Engineer: The target is a pyocin knob domain-containing protein from Phocaeicola vulgatus.

Target sequence: MIQILLGELMKFFPIKGGINPGTDLNTIGGAGIYNLSGEYTNAPFSQSWGNLIVLSDGSKTQIVTEYTGSTFSIFIRGDNSRKWYKVNLTKDI

Starting nanobody, numbered sequentially: QVKLEESGGGLVQAGRSLRLSCAASEHFSSLNAMGWFRQAPGKERESVAVIQIENDVPSYADSVKGRFTISRDNAKKTLYLQMNSLKPEDTAVYYCAARDRRNVLSPSWGQGTQVTVSS

The predicted pose of the binder on its target:
């Protein structure tokens, strides 16, 4: 379900490609979908892979997805604290 | 979708080494990234090492830095994980994973290979 929705968003939203490991996610402000594969500064995970979504140019709102095969996690931030908030997911059977 | 097949797992004493292999059905040029994940009993699957294909840059979980090395052989379409100085806490099923350049949201997974490290 969520993967299908994200695929539809990619049709209308720029795909910016990969971000080099070590990049500070605080510095990413261009709207689009980015690939995360590795370790990043100010990321909500230590080392993994997923996507970073920036909703609009100049917005502080960032969404990170992480998919490990056994879990799917969504992290959101956008307030002045720059802290990540993990979205609690309930599995709908 | 790319098919992935792991091999090289087994039972090994702590302090010893193993090398895992992952054979891919496609050339790595069609992939965005590859990696090794592991799942220990009663725990969630976690990333161990990933490598970006375009720039060949690896990243490692803190728990394995300095002990594990991810590498690849493009001609053989094979990803490797060299695991040195193994510890009992490295015991897990190890999975190879790949993200296709065309489908960045749907990684492909191997079947897993068991690594058991005895104290």
């Amino acid at each position: 379900m969520i993967q299908i929705l994200l695929g539809e968003l990619m049709k209308f939203f720029p795909i910016k490609g990969g971000i080099n490991p070590g990049t500070d996610l605080n510095t990413i402000g261009g709207a689009g979908i980015y690939n995360l594969s590795g370790e990043y500064t100010n990321a909500p995970f230590s080392q993994s892979w997923g996507n970073l979504i920036v909703l609009s140019d100049g917005s502080k709102t960032q969404i990170v997805t992480e998919y490990t095969g056994s879990t799917f996690s969504i992290f959101i931030r956008g307030d002045n604290s720059r802290k990540w908030y993990k979205v609690n997911l309930t599995k709908d059977i | 979708q790319v098919k992935l097949e792991e091999s090289g797992g087994g039972l090994v004493q702590a302090g010893r080494s193993l090398r895992l292999s992952c054979a891919a059905s496609e050339h790595f040029s069609s992939l965005n990234a590859m990696g090794w994940f592991r799942q220990a009993p009663g725990k969630e699957r976690e990333s161990v090492a990933v490598i970006q294909i375009e720039n060949d840059v690896p990243s490692y979980a803190d728990s394995v830095k300095g002990r594990f090395t991810i590498s690849r052989d493009n001609a053989k379409k094979t990803l490797y994980l060299q695991m040195n100085s193994l510890k009992p806490e490295d015991t897990a099923v190890y999975y190879c994973a790949a993200r296709d350049r065309r489908n960045v949201l749907s990684p492909s997974w191997g079947q897993g290979t068991q690594v058991t490290v005895s104290s």

Analyst: All structures and changes in binding here are predictions, not measurements.

Engineer: The first step is Ala33Arg, in CDR1, where the alanine rests against the target's Trp49. What happens?

Analyst: It gives a large predicted loss, and the binder can no longer be placed reliably on the target. Arginine probably cannot fit where a methyl group meets the tryptophan ring.

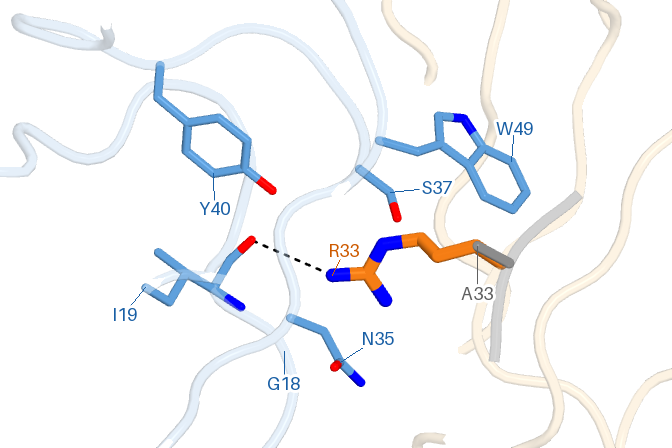
Ala33Arg near the target's Trp49, Asn35 and Ser37, with the old side chain gray, the new one orange and target residues blue. Only one of the repeated predictions is pictured each time, with dashes for its possible hydrogen bonds; the text follows the consensus of the predictions, so the two can differ.

Engineer: What about Val104Gly? This CDR3 valine touches the target's Met10 and Asn35.

Analyst: It comes out ahead in the prediction and becomes the incumbent. The glycine backbone hydrogen-bonds to the target's Asn35, and binder Ser106 now reaches target Tyr67. Removing the branched side chain may let the loop settle differently.

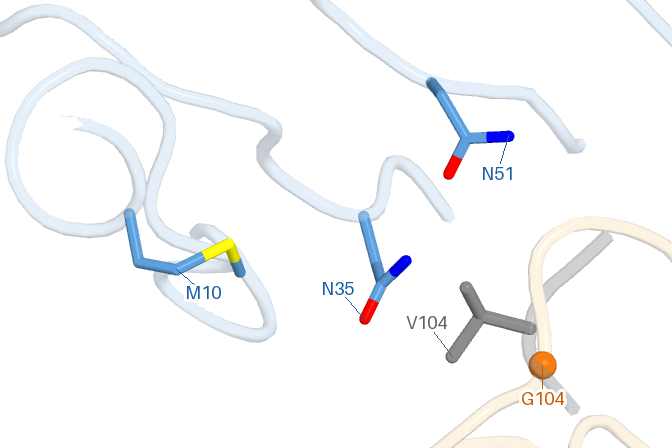
Val104Gly with the target's Met10, Asn35 and Asn51.

Engineer: Next is Gln52Leu/Gly104Ile/Ser106Arg. Gln52, in CDR2, hydrogen-bonds to the target's Ile19, Ser37 and Tyr40 and touches Pro21. The other two make the contacts you just described.

Analyst: The combination is expected to reduce affinity sharply. Leu52 keeps only the target's Pro21, Ile104 meets its Ile15 and Asn35, and Arg106 finds no lasting partner. Losing the glutamine's hydrogen bonds is a plausible cause, but the edits aren't separated.

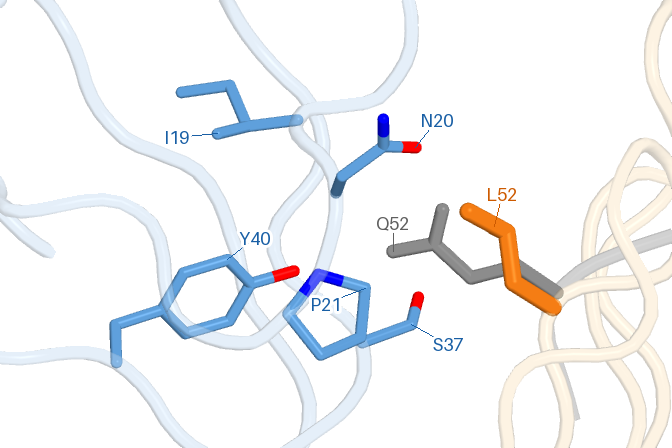
Gln52Leu with the target's Ile19, Pro21, Ser37 and Tyr40.

Engineer: And Val57Ile/Gly104Ile/Leu105Phe? Val57, in CDR2, touches the target's Pro21, while the backbones of Gly104 and Leu105 bond to its Asn35 and Asn51, respectively.

Analyst: That is a predicted gain, and all three carry forward. Ile57 stays on the target's Pro21, Ile104 contacts its Ile15 and takes over the backbone bond to Asn51, and Phe105 lies against its Ile33. Covering those isoleucines with nonpolar side chains may help, though no single edit can claim the credit.

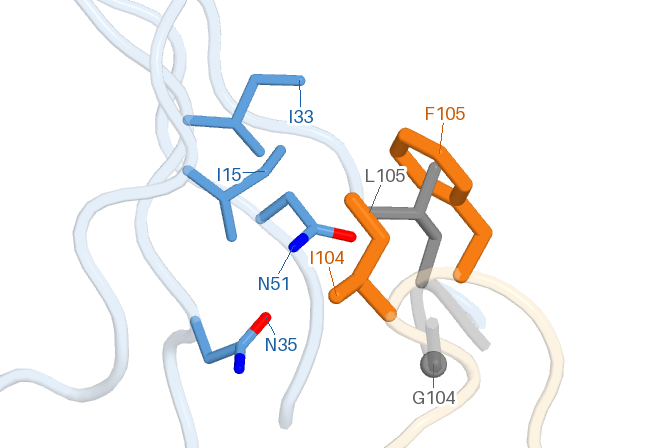
Gly104Ile and Leu105Phe with the target's Ile15, Ile33, Asn35 and Asn51.

Engineer: How does Ser59Asp fare? This CDR2 serine sits against the target's Gly38 and Gln47 and hydrogen-bonds to the backbone of Glu39.

Analyst: It falls far behind the incumbent in the prediction. Aspartate keeps the backbone bond but brings a negative charge close to the target's Glu39. Repulsion likely contributes, and the extra bulk may too.

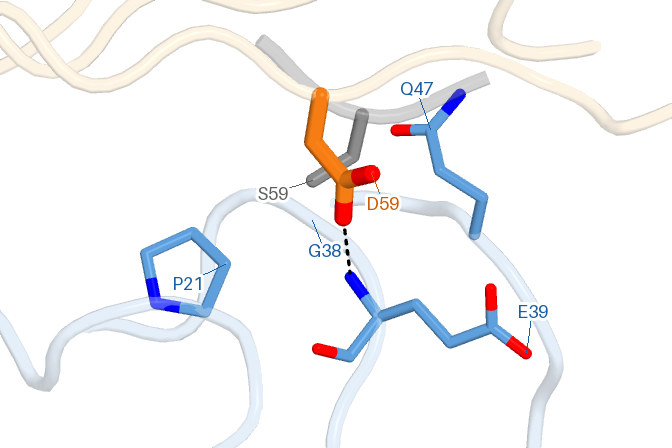
Ser59Asp with the target's Pro21, Gly38, Glu39 and Gln47.

Engineer: Take Arg99Leu/Asp100Ser/Pro107Asn, all in CDR3. Arg99 lies along the target's Trp49 and hydrogen-bonds to Asn35, Asn51 and the backbones of Leu36 and Gly50. Asp100 has no stable partner, and Pro107 touches the target's Trp49 and Tyr67.

Analyst: Together they give a predicted loss. Leu99 retains only the target's Trp49, Ser100 remains unengaged, and Asn107 keeps only its Tyr67. The missing hydrogen bonds or the missing proline ring could be responsible.

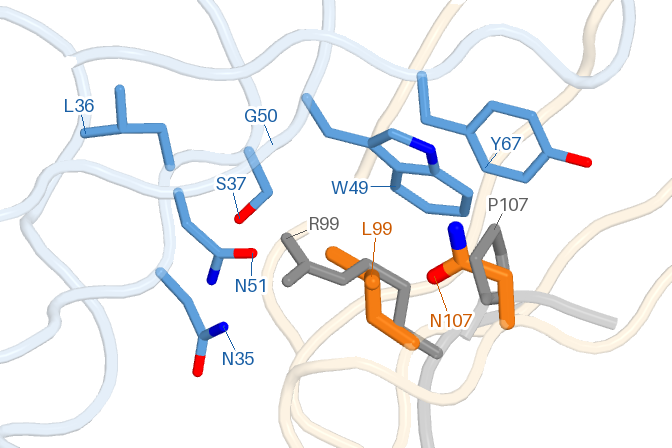
Arg99Leu and Pro107Asn with the target's Asn35, Trp49, Asn51 and Tyr67.

Engineer: What does Asn55Leu do? This CDR2 asparagine hydrogen-bonds to the target's Asn20.

Analyst: It is expected to reduce affinity. Leucine still touches the target's Asn20 but cannot hydrogen-bond through its side chain, and binder Gln52 loses its bond to the backbone of target Ser37. This spot seems to prefer a polar partner.

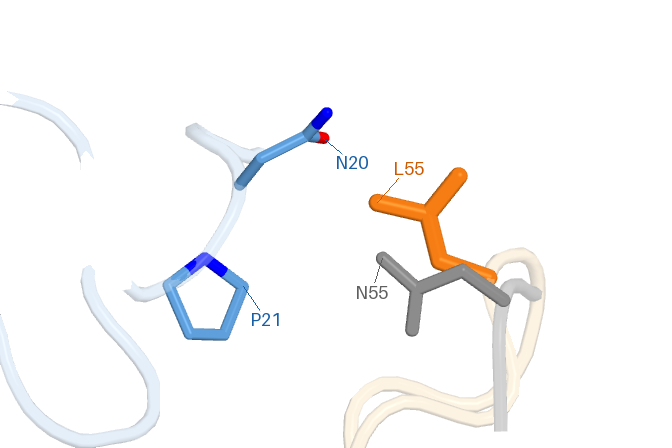
Asn55Leu with the target's Asn20 and Pro21.

Engineer: Now Arg99Asp alone, reversing the charge of the residue that lies on the target's Trp49 and bonds to the residues around it.

Analyst: The prediction is essentially unchanged, so the incumbent stays. Aspartate gives up the arginine's hydrogen bonds, but still touches the target's Trp49 and forms a bond to its Tyr67. That may compensate, and positive charge appears unnecessary here.

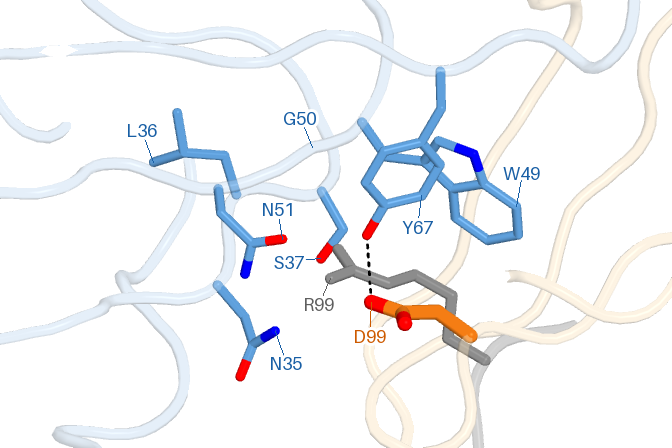
Arg99Asp with the target's Asn35, Trp49, Asn51 and Tyr67.

Engineer: What about Asn32Leu, in CDR1? In the incumbent, this asparagine only grazes the target's Asn35 and Ser37.

Analyst: The edit is expected to enhance affinity and joins the incumbent. Leucine settles against the target's Asn35, while binder Arg99 moves off that residue. A loosely engaged polar group has probably been traded for a closer fit.

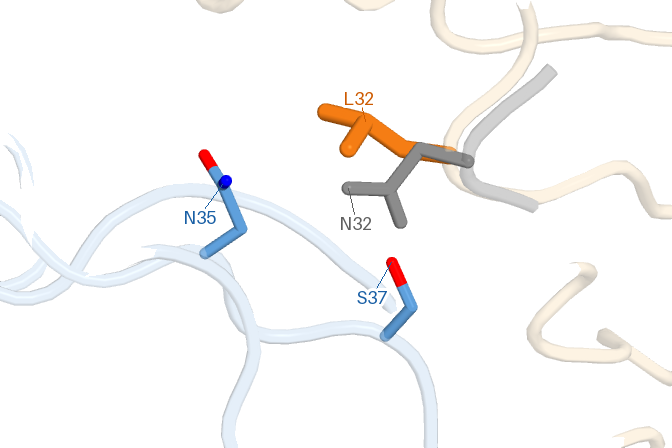
Asn32Leu with the target's Asn35 and Ser37.

Engineer: Next comes Ser59Tyr, replacing the serine beside the target's Gly38, Glu39 and Gln47.

Analyst: The predicted loss is large. Tyrosine touches the target's Pro21, Gly38 and Glu39, even hydrogen-bonding to the glutamate. However, the binder's framework residues Phe37, Glu44 and Arg45 lose contacts with the target's Thr68, Thr71 and Ser70, respectively. The ring may lever the binder out of position.

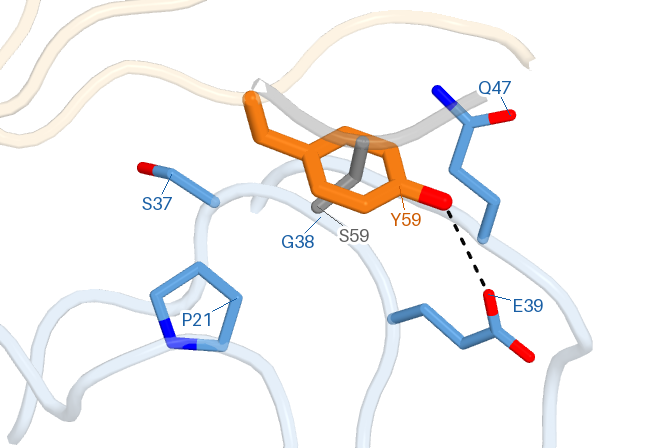
Ser59Tyr with the target's Pro21, Gly38, Glu39 and Gln47.

Engineer: And Val50Leu? This CDR2 valine contacts the target's Ser37 and Trp49.

Analyst: It comes out level in the prediction and isn't kept. Leucine holds those contacts and extends to the target's Gln47 and Ser48. There seems to be room for it, but touching more residues brings no evident benefit.

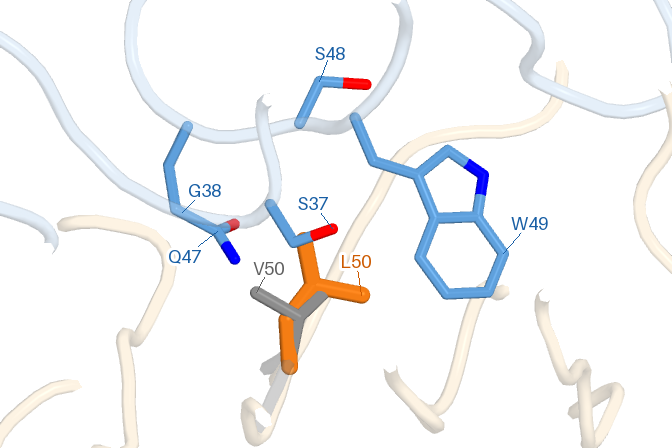
Val50Leu with the target's Ser37, Gln47, Ser48 and Trp49.

Engineer: How about Ile104Met, where the isoleucine leans on the target's Ile15?

Analyst: Predicted affinity hardly moves, and isoleucine stays. Methionine reaches the same target residue, so either nonpolar shape appears to serve. Nearby, binder Phe105 picks up the target's Asn51, while binder Leu32 slips off its Asn35.

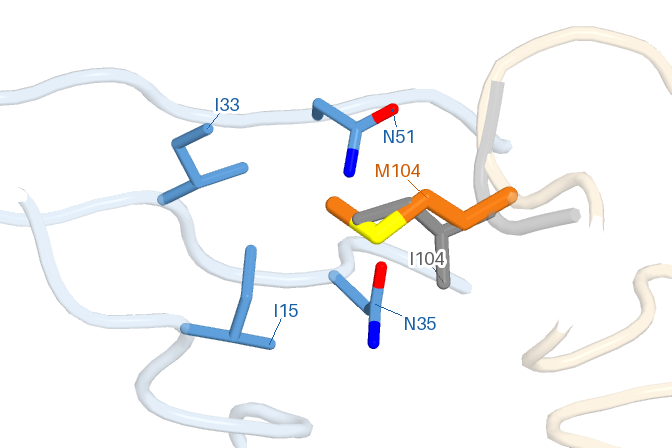
Ile104Met with the target's Ile15, Ile33, Asn35 and Asn51.

Engineer: Consider Ser59Met/Ala97Val/Ile104Leu. Ser59 bonds to the backbone of the target's Glu39, Ala97 in CDR3 touches its Trp49, and Ile104 touches its Ile15.

Analyst: This set comes out far behind in the prediction. Met59 lacks the backbone bond, Val97 stays on the target's Trp49, and Leu104 spreads across its Met10, Ile15 and Ile33. Binder Glu44 and Ser47 lose contacts. Enlarging position 59 is a suspect, given the earlier steps, but crowding at 97 could also contribute.

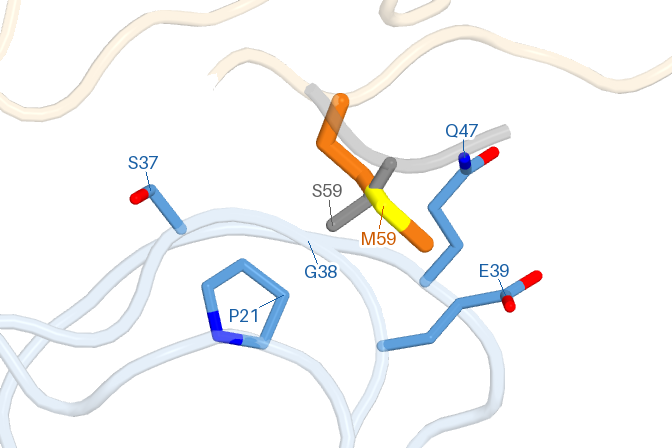
Ser59Met with the target's Pro21, Gly38, Glu39 and Gln47.

Engineer: What does Gln52Phe do? The glutamine touches the target's Pro21 and hydrogen-bonds to Tyr40 and the backbones of Ile19 and Ser37.

Analyst: It brings a predicted loss. The ring lies against the target's Gly18, Asn20 and Pro21 but makes none of those bonds. As with leucine here, nonpolar contact seems a poor substitute for an amide that can both donate and accept hydrogen bonds.

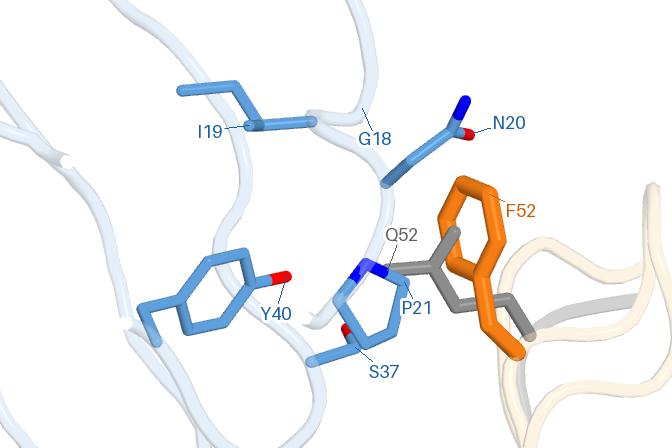
Gln52Phe with the target's Ile19, Pro21, Ser37 and Tyr40.

Engineer: And Gly35Met? This glycine, at the end of CDR1, just brushes the target's Trp49.

Analyst: Expected affinity drops steeply, and no dependable binding arrangement emerges. Having no side chain, glycine probably leaves space that the tryptophan needs, and methionine would fill it.

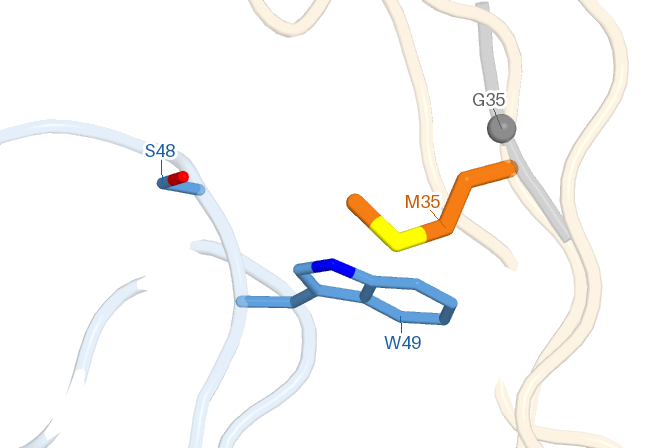
Gly35Met with the target's Ser48 and Trp49.

Engineer: What about Arg99Gly? The arginine now lies against the target's Trp49 and Gly50, with hydrogen bonds to Leu36, Ser37, Gly50 and Asn51.

Analyst: That is a large predicted loss. Glycine makes none of the bonds and scarcely reaches the target's Trp49. Since aspartate was tolerated, the position may need a side chain that both covers the ring and finds a polar partner. Glycine could also loosen the loop.

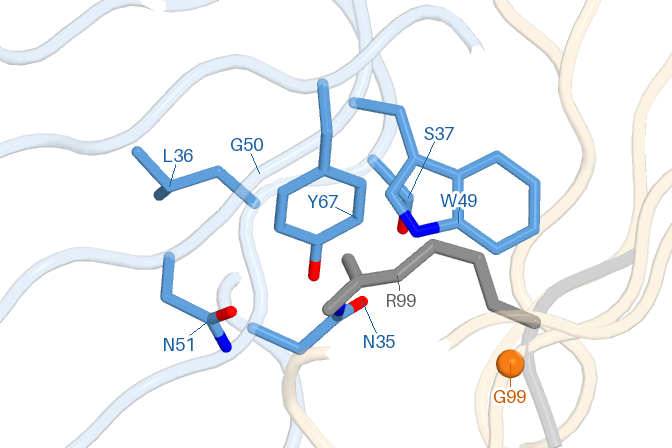
Arg99Gly with the target's Leu36, Ser37, Trp49, Gly50 and Asn51.

Engineer: Take Ile57Leu/Arg99Gln/Phe105Ile. Ile57 touches the target's Pro21, Arg99 has its network around Trp49, and Phe105 covers the target's Ile33.

Analyst: The prediction puts it far behind the incumbent. Leu57 touches the target's Asn20 and Pro21, Gln99 keeps its Trp49 but makes no hydrogen bonds, and Ile105 leaves its Ile33, only skimming Asn51. Both CDR3 edits remove interactions, so either or both may be responsible.

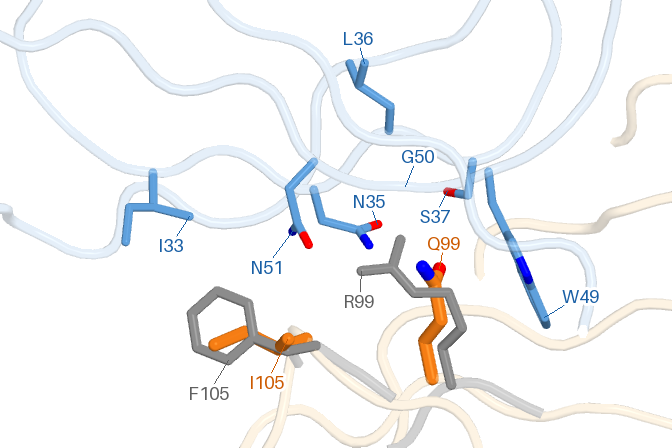
Arg99Gln and Phe105Ile with the target's Ile33, Ser37, Trp49 and Asn51.

Engineer: How does Ala98Ser fare? This CDR3 alanine has only marginal contact with the target's Trp49.

Analyst: No real change is predicted, and alanine stays. Serine is equally peripheral, so its hydroxyl apparently has nothing to gain from the target.

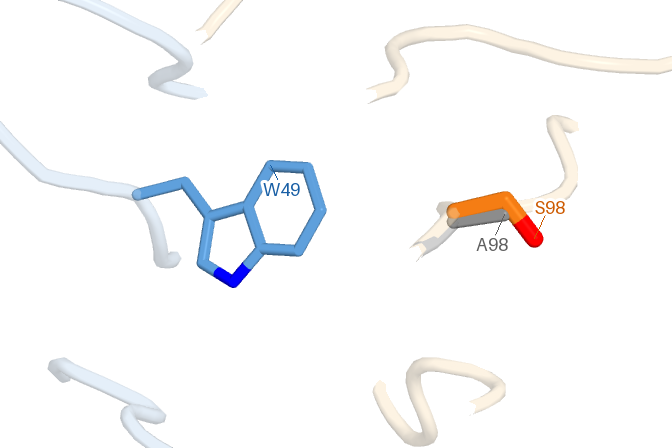
Ala98Ser with the target's Trp49.

Engineer: Which design comes out best overall?

Analyst: The incumbent, which differs from the start by Asn32Leu/Val57Ile/Val104Ile/Leu105Phe. It shows a large predicted gain over the starting nanobody, and its interface is modelled with confidence.

Final sequence: QVKLEESGGGLVQAGRSLRLSCAASEHFSSLLAMGWFRQAPGKERESVAVIQIENDIPSYADSVKGRFTISRDNAKKTLYLQMNSLKPEDTAVYYCAARDRRNIFSPSWGQGTQVTVSS

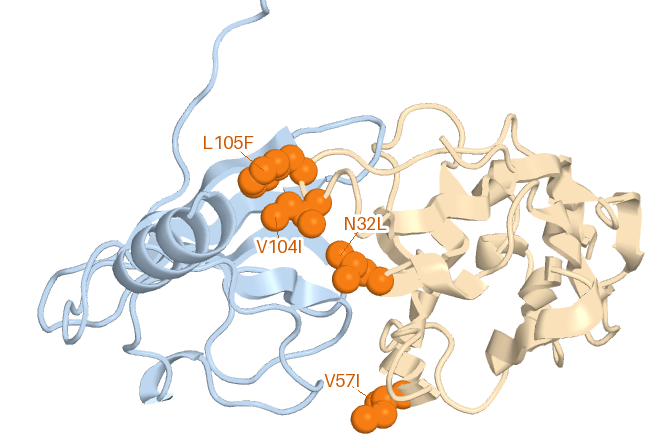
The whole final complex, with the target pale blue, the binder pale orange and side chains that differ from the start as orange spheres.

Engineer: So what does this target want from a binder?

Analyst: The predictions favor a close fit around the target's Trp49, formed by binder Ala33, Phe37, Val50, Ala97, Arg99 and Pro107. Binder positions 33 and 35 should stay small, while 50 tolerates leucine. Position 99 seems to need both ring contact and hydrogen bonding, which arginine and aspartate each supply.

In CDR2, they favor polar side chains at 52 and 55, facing the target's Ile19, Asn20, Ser37 and Tyr40, and a small, uncharged serine at 59, beside its Glu39. Nonpolar residues suit binder positions 32, 57, 104 and 105, facing the target's Asn35, Pro21, Ile15 and Ile33, respectively. Of those, only leucine at 32 shows a predicted gain on its own, and glycine at 104 also comes out ahead of the original valine.

The predictions argue against bulk at 33, 35 or 59, negative charge at 59, nonpolar replacements at 52 or 55, and glycine at 99. Added contacts also deserve caution when they cost the framework its hold on the target's loop from Thr68 to Thr71.